Side-chain swaps in a minibinder against a VapC toxin

The target was a VapC family toxin from a type II toxin-antitoxin system of the Rhizobium/Agrobacterium group.

Target sequence: MTLVIDASITASWLLPDEQSAGGQAWFTKTLRQGAAVPAIWQYEVRNILRICEKRGRLGPVGIVKALETLASLPIVTASMEGWDHIMWLSARHTLTIYDAAYLELALRVDGQLATFDRALAAAAQANGVLACV

Starting minibinder sequence: SQAEKDAQKDALQATFWDYFMALQKAASGEEGAKAKAKELLEKILEMVKAQELSQKEKIMIAEFAKLGDDEELTAQFEEIAKQ

Predicted starting complex, target first:
């Protein structure tokens, strides 16, 4: 079963002040079975790091280490497909296009979606693709 | 037994979590975090020597070890990945 993760799960791994037992459980599962992400994830994660740098929570060395950590993990970026379905999911579940891309990927690969975002988790549950640890 | 092998892999992965967290704390300037990361990587090395790992797993772990910037430890993980 393919695991799809979002930026909220990933942030719990990269930011020391966002560490949690839930984030650790998803990290362990990702190491064991790998994970898939839509292309927007690459931008979202980098944006999170840049915001943290601007706020003084992370320095340049920390950004380099975070990006190296991501590059070392068994995470595969899927091609952006299914735009009609993304648009439909966004409207149906009142999701941003970015969140709908995660849900569409989980459905397309017959996988399960891990997220800490409540709205995305609810939409994933409604579609039967919410991941459990 | 398979249960013992699964427990060993679970412990290894949990130790990698601690290692990555220590690396991030060291990058933020936290005192003692760099030494903690090295200690954890040494523990990981002993765990790797005690387990049957696939070639893919050995190579991935060697890449993780490089993040610690310790040439001696990195070389030991790379030697294991050649086996």
């Amino acid at each position: 079963m393919t695991l799809v993760i979002d930026a909220s799960i990933t942030a719990s791994w990269l930011l020391p002040d966002e560490q949690s037992a839930g984030g650790q459980a998803w990290f362990t599962k990702t190491l064991r079975q790998g994970a898939a992400v839509p292309a927007i994830w690459q931008y979202e994660v980098r944006n999170i790091l840049r915001i943290c740098e601007k706020r003084g929570r992370l320095g340049p060395v920390g950004i380099v280490k975070a990006l190296e950590t991501l590059a070392s993990l068994p995470i595969v970026t899927a091609s952006m497909e299914g735009w009609d379905h993304i648009m439909w999911l966004s409207a149906r579940h009142t999701l941003t296009i970015y969140d709908a891309a995660y849900l569409e990927l989980a459905l397309r690969v017959d996988g399960q979606l891990a997220t800490f975002d409540r709205a995305l988790a609810a939409a994933a549950q409604a579609n039967g693709v919410l991941a459990c640890v | 037994s398979q249960a013992e092998k699964d427990a060993q892999k679970d412990a290894l992965q949990a130790t990698f979590w601690d290692y990555f967290m220590a690396l991030q704390k060291a990058a933020s300037g936290e005192e003692g975090a760099k030494a903690k990361a090295k200690e954890l990587l040494e523990k990981i090395l002993e765990m790797v020597k005690a387990q049957e790992l696939s070639q893919k797993e050995k190579i991935m772990i060697a890449e993780f070890a490089k993040l610690g910037d310790d040439e001696e430890l990195t070389a030991q993980f790379e030697e294991i990945a050649k086996q």

Every structure and binding outcome here was computed, and none was measured in an assay.

The first mutant carried Lys25→Glu in the binder's first helix, where the lysine had rested against target Pro16. In this variant, predicted binding was weaker than in the parent sequence. No reliable bound arrangement emerged, but the shorter, negative glutamate may have been a poorer cover for the proline ring. Lys25 stayed.

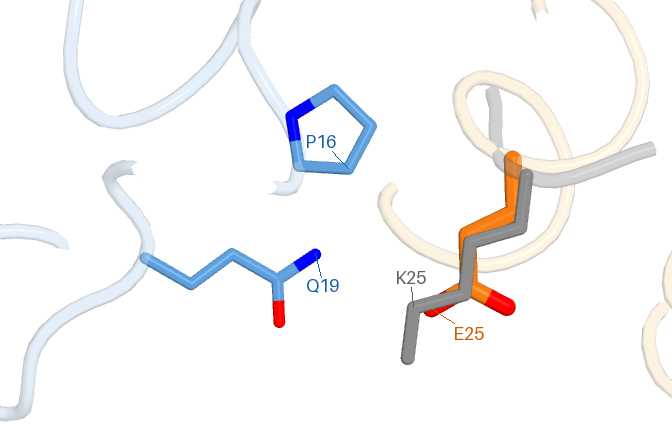
Lys25→Glu is shown with the old side chain in gray, the new one in orange, and target Pro16 and Gln19 in blue. These views use one predicted model apiece and draw its polar contacts as dashes; a bond that most other predictions lack is treated as absent in the text.

Asp10→Gln replaced a binder residue that formed a salt bridge with target Arg32. Following the swap, the target was predicted to be bound about as well as before. The glutamine found no lasting partner, and binder Gln13 lost its hydrogen bond to Arg32, suggesting that these polar links contributed little. Asp10 was retained.

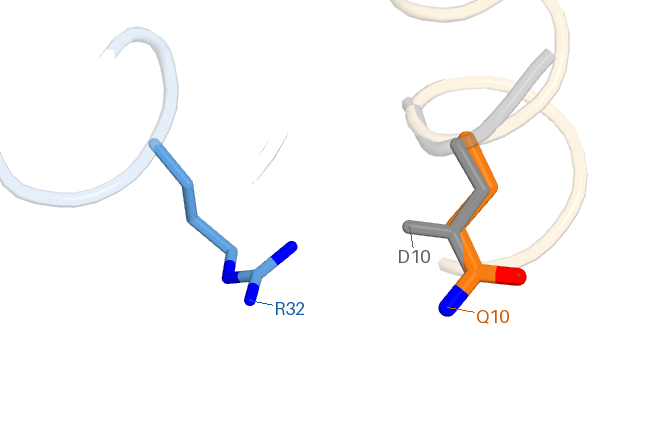
Asp10→Gln is shown beside target Arg32.

Binder Trp17 lay against target Trp13, Gly23, Gln24 and Phe27, and hydrogen-bonded to that glutamine. When Trp17→Ser was applied, the modelled interaction weakened sharply. The binder could not be placed with confidence, probably because serine was far too small to cover this partly aromatic surface. The swap was dropped.

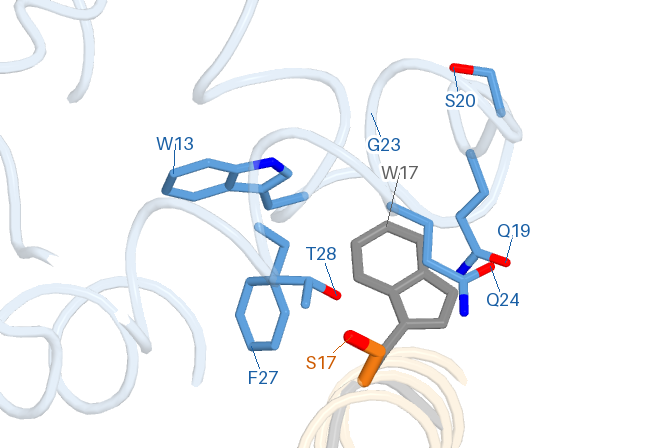
Trp17→Ser is overlaid on the parent's pose, near target Trp13, Gly23, Gln24 and Phe27.

Phe20→Leu changed a binder residue that touched target Phe27, Thr69 and Leu73. In this mutant, computed binding was far weaker than in the parent sequence, and there was no dependable pose to inspect. Leucine is also hydrophobic, so the site seemed to need the ring's size or flat shape. Phe20 stayed.

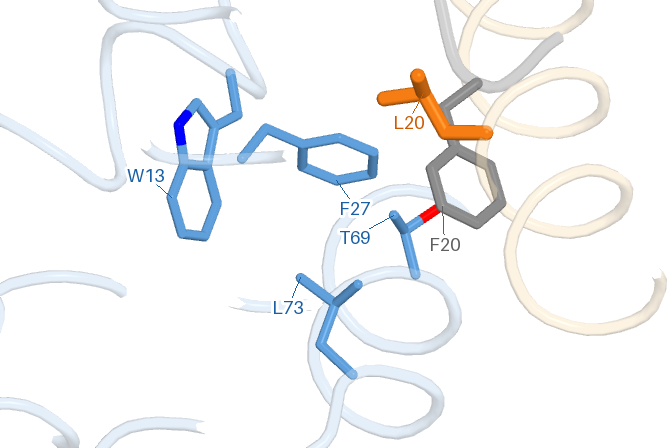
Phe20→Leu is shown with target Trp13, Phe27, Thr69 and Leu73.

Binder Phe16 only grazed target Phe27 and Leu31. Following Phe16→Asp, the target was predicted to be bound less well, and the swap was discarded. No clear pose was available to explain why. A charge may have been unwelcome beside those hydrophobic residues, or the ring may have supported the binder's own fold.

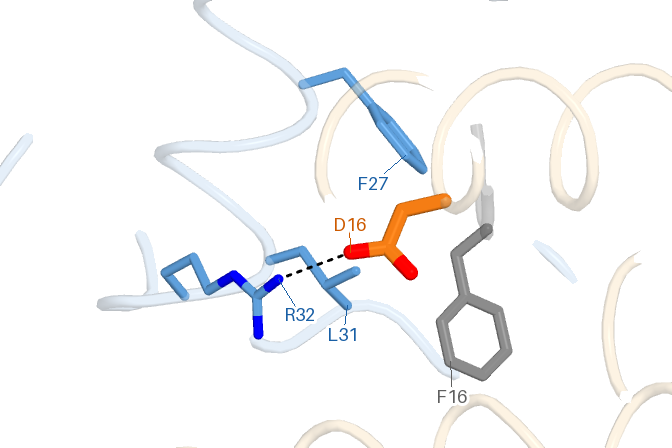
Phe16→Asp is shown near target Phe27, Leu31 and Arg32.

Binder Gln13 leaned on target Thr28 and hydrogen-bonded to Arg32. When Gln13→Phe was applied, the predicted interaction strengthened greatly. The ring met both of those target residues and Leu31 too, while binder Asp6 gained a salt bridge and a backbone hydrogen bond with Arg32. Burying more nonpolar surface probably outweighed the lost hydrogen bonds, including those from binder Trp17 to target Gln24 and binder Gln24 to target Thr69. This mutant became the parent sequence.

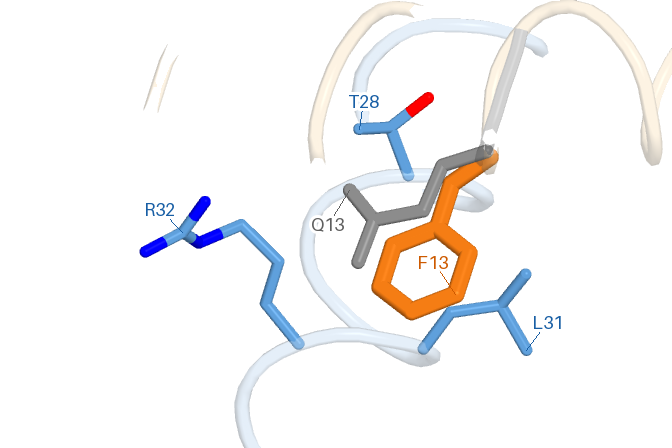
Gln13→Phe is shown with target Thr28, Leu31 and Arg32.

Ser28→Glu altered a binder position with no consistent target contact. In this variant, modelled binding was stronger than in the parent sequence. The glutamate reached a target loop, touching Leu58 and hydrogen-bonding to the Gly59 backbone, so its extra length probably supplied a new anchor. Elsewhere, binder Lys9 met target Arg32, and binder Asp69 lost its salt bridge to target Lys65. Glu28 was carried forward alongside Phe13.

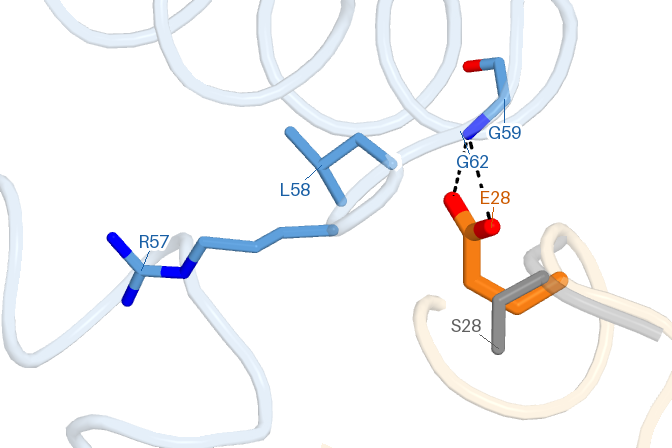
Ser28→Glu is shown beside target Arg57, Leu58, Gly59 and Gly62.

In the new parent sequence, binder Phe20 sat against target Phe27 and Thr69. Following Phe20→Asn, the target was expected to be held less tightly. Asparagine still touched Phe27 and hydrogen-bonded to the backbone of target Trp13, but lost Thr69. The new bond apparently could not repay the loss of the ring, and Phe20 remained.

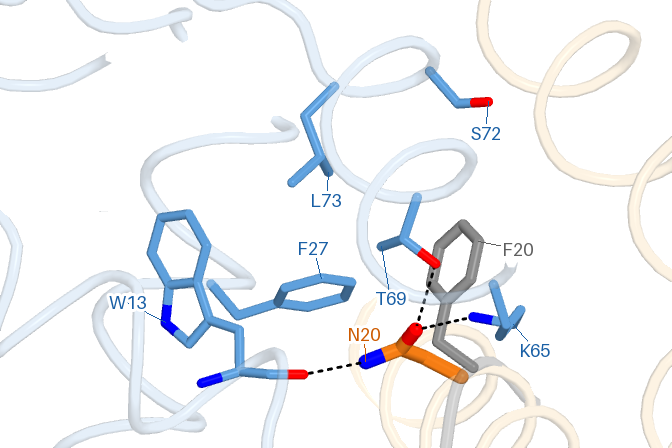
Phe20→Asn is shown among target residues including Trp13, Phe27 and Thr69.

Binder Met21 contacted target Trp13 and Gln19. When Met21→Tyr was applied, predicted binding persisted essentially unchanged. Tyrosine kept Gln19 and exchanged Trp13 for target Pro16, which looked like an even trade of one packing surface for another. The parent sequence kept its methionine.

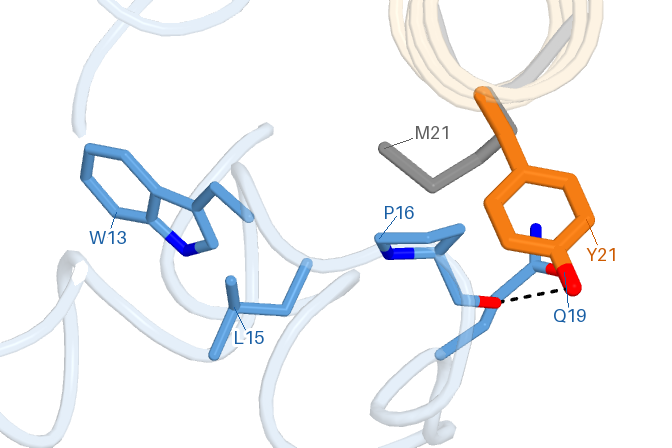
Met21→Tyr is shown with target Trp13, Leu15, Pro16 and Gln19.

Phe20→Glu replaced the binder ring lying against target Phe27 and Thr69. In this mutant, computed binding was far weaker than in the parent sequence. Glutamate formed a salt bridge with target Lys65 and a hydrogen bond with Thr69, but no longer touched Phe27. Polar links again seemed a poor substitute for aromatic packing, and partly burying a charge may have added to the cost. The swap was rejected.

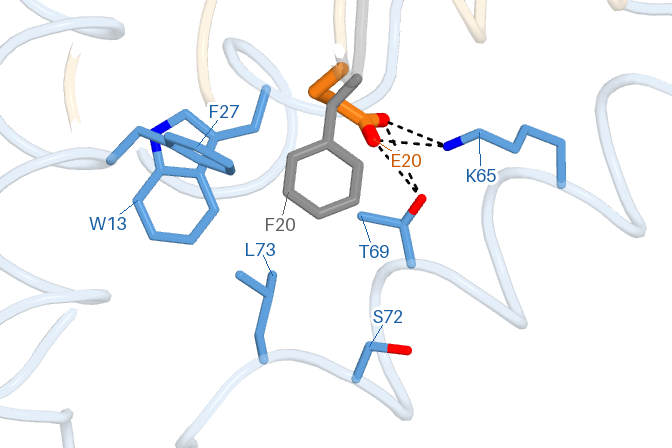
Phe20→Glu is shown among target residues including Phe27, Lys65 and Thr69.

The binder's Gln24 touched target Pro16 and Ala66 and hydrogen-bonded to the Gly62 backbone. Following Gln24→Arg, the target was predicted to be bound much less well. Arginine kept Pro16 but bonded to target Thr69 instead, while binder Ala27 lost its packing with target Val61 and Lys65, as did binder Glu28 with Leu58. Despite gains elsewhere, the longer side chain may have pried this end of the helix away. Glutamine stayed.

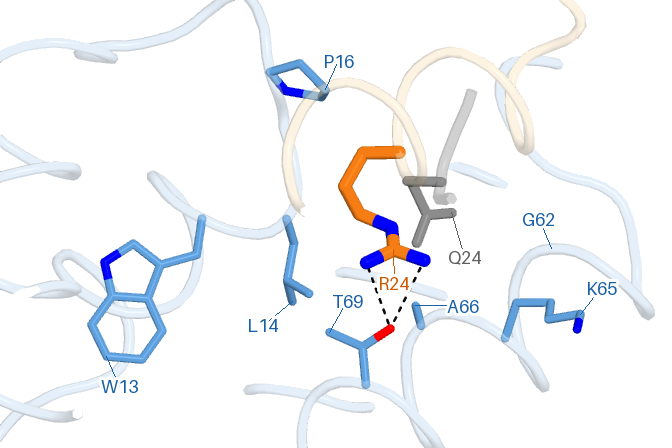
Gln24→Arg is shown among target residues including Pro16, Gly62, Ala66 and Thr69.

On the binder's third helix, Phe64 nestled against target Leu31, Ser72 and Leu73. When Phe64→Tyr was applied, the modelled interaction weakened. Tyrosine lost Leu73 and gained no hydrogen bond to the target, suggesting that its hydroxyl fitted poorly in this largely nonpolar patch. Phe64 was retained.

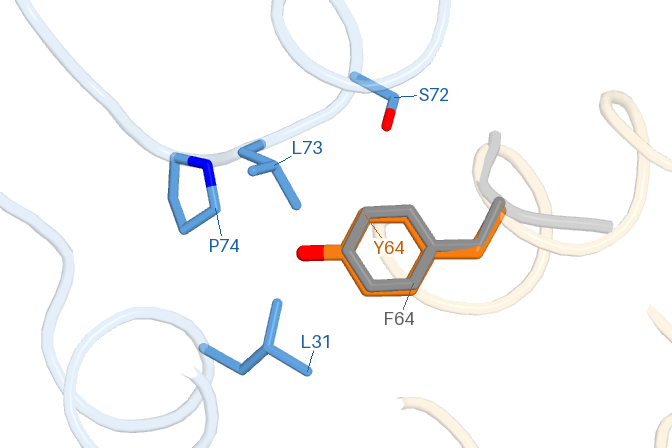
Phe64→Tyr is shown with target Leu31, Ser72, Leu73 and Pro74.

Trp17→Tyr changed the binder residue that now spanned target Trp13, Gln19, Gly23, Gln24 and Phe27. In this variant, predicted binding was stronger than in the parent sequence. Tyrosine kept all those partners and added hydrogen bonds to the backbones of target Ser12 and Ser20. Binder Ala14 also gained backbone hydrogen bonds with target Gln24 and Thr28, perhaps because the slimmer ring let the helix settle closer. Tyr17 joined the parent sequence.

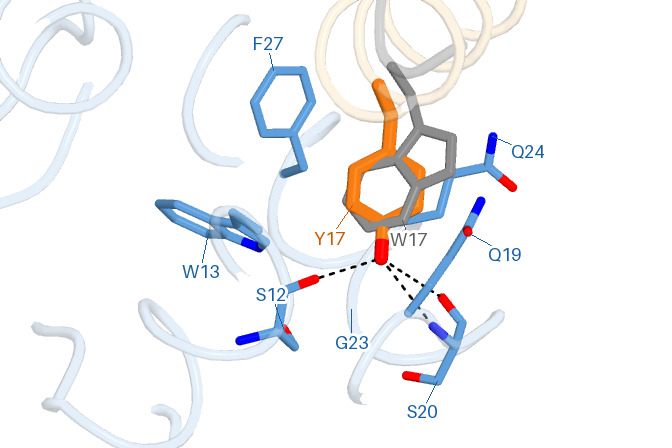
Trp17→Tyr is shown among target residues including Ser12, Trp13, Ser20 and Phe27.

Binder Leu67 touched target Glu68 and made a backbone hydrogen bond with Lys65. Following Leu67→Met, the target was expected to be bound about equally well. Methionine preserved both interactions and also reached target Thr69. Either hydrophobic chain seemed adequate here, and leucine stayed.

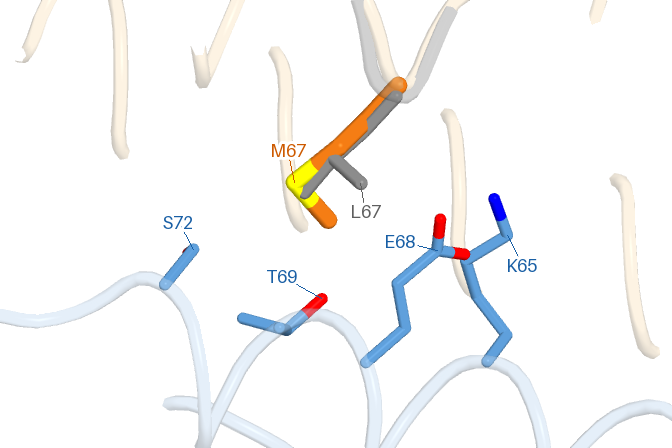
Leu67→Met is shown beside target Lys65, Glu68, Thr69 and Ser72.

Binder Phe13 covered target Thr28, Leu31 and Arg32. When Phe13→Met was applied, computed binding held roughly steady. Methionine covered the same residues, and binder Lys25 picked up a hydrogen bond to target Gln19. Position 13 therefore appeared to need nonpolar bulk, with or without a ring. The parent sequence kept Phe13.

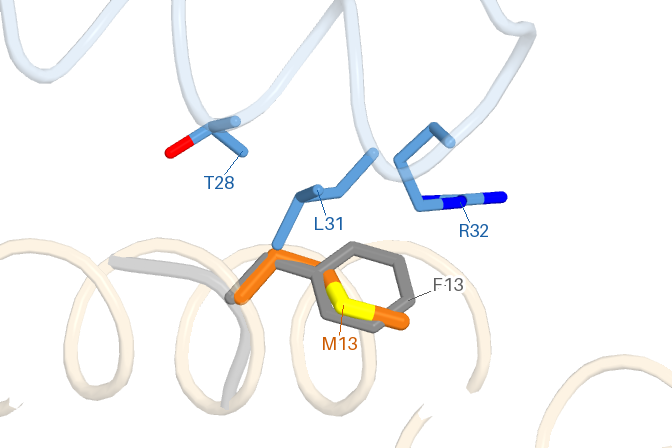
Phe13→Met is shown with target Thr28, Leu31 and Arg32.

Phe16→Met replaced the binder ring that lightly brushed target Phe27 and Leu31. In this mutant, predicted binding was weaker than in the parent sequence. Methionine brushed only Phe27, and binder Met21 shifted from target Leu15 to Leu14. Such small changes did not clearly explain the result, though a role for the ring in bracing the binder would fit the aspartate mutant too. Phe16 stayed.

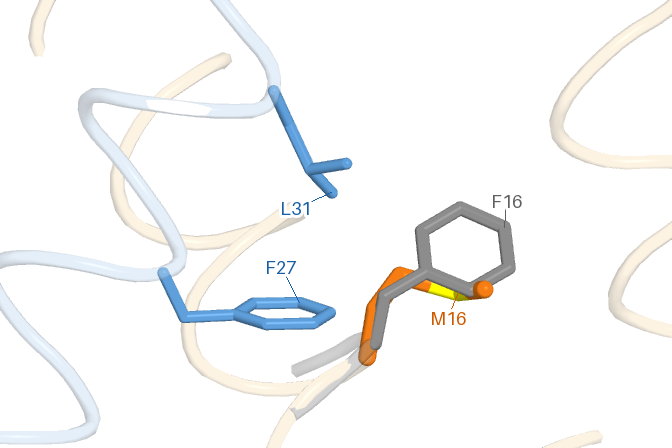
Phe16→Met is shown near target Phe27 and Leu31.

Binder Tyr17 bonded to the backbones of target Ser12 and Ser20 while lying against Trp13, Gln19, Gly23, Gln24 and Phe27. Following Tyr17→Ile, the target was predicted to be bound far less tightly. Isoleucine kept most of the packing but lost Gly23 and the hydrogen bonds, and binder Asp6 and Ala14 lost their backbone bonds with the target. A short, branched chain probably could not fill the site as a ring did. Tyr17 remained.

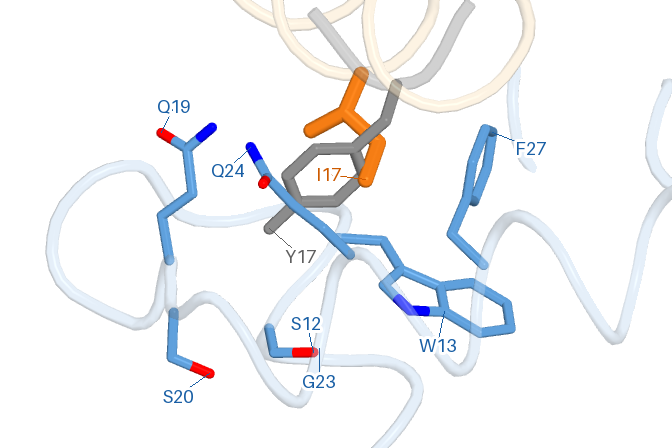
Tyr17→Ile is shown among target residues including Ser12, Trp13, Ser20 and Gly23.

Binder Phe64 still rested on target Leu31, Ser72 and Leu73. When Phe64→Met was applied, the modelled interaction stayed about as strong. Methionine touched only Leu31, while binder Leu67 picked up Ser72. A flexible nonpolar chain apparently sufficed, perhaps helped by that neighbor, but the swap was not adopted.

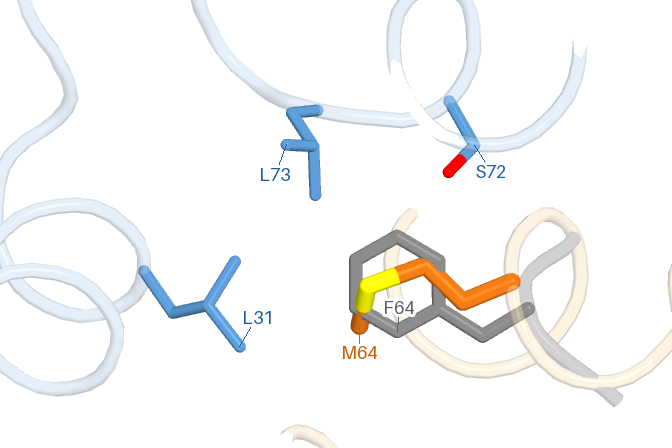
Phe64→Met is shown with target Leu31, Ser72 and Leu73.

The best design overall combined Gln13→Phe, Trp17→Tyr and Ser28→Glu. It had a confidently modelled interface and was predicted to bind far better than the starting minibinder.

Final sequence: SQAEKDAQKDALFATFYDYFMALQKAAEGEEGAKAKAKELLEKILEMVKAQELSQKEKIMIAEFAKLGDDEELTAQFEEIAKQ

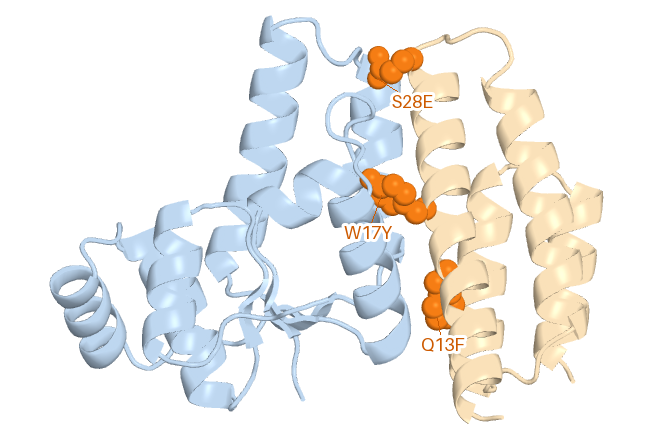
The final complex is shown with the target in pale blue, the binder in pale orange, and the changed side chains Phe13, Tyr17 and Glu28 as orange spheres.

Taken together, the predictions favored an interface carried mainly by the binder's first helix. Position 13 did best with a large nonpolar side chain, phenylalanine or methionine, against target Thr28, Leu31 and Arg32. Position 17 called for an aromatic ring, preferably tyrosine, whose hydroxyl could reach the target backbone, and position 20 for phenylalanine against target Phe27 and Thr69. Farther along, binder Gln24 and Glu28 supplied hydrogen bonds to the target backbone. Binder Phe16 was worth keeping despite its slight contact, while positions 10, 21, 64 and 67 each tolerated an alternative.

The predictions argued against giving up the rings at binder positions 16, 17 and 20, and against arginine at 24, glutamate at 25 or tyrosine at 64. They favored new polar contacts that came with packing preserved or extended, and disfavored those made at the expense of a well-seated ring.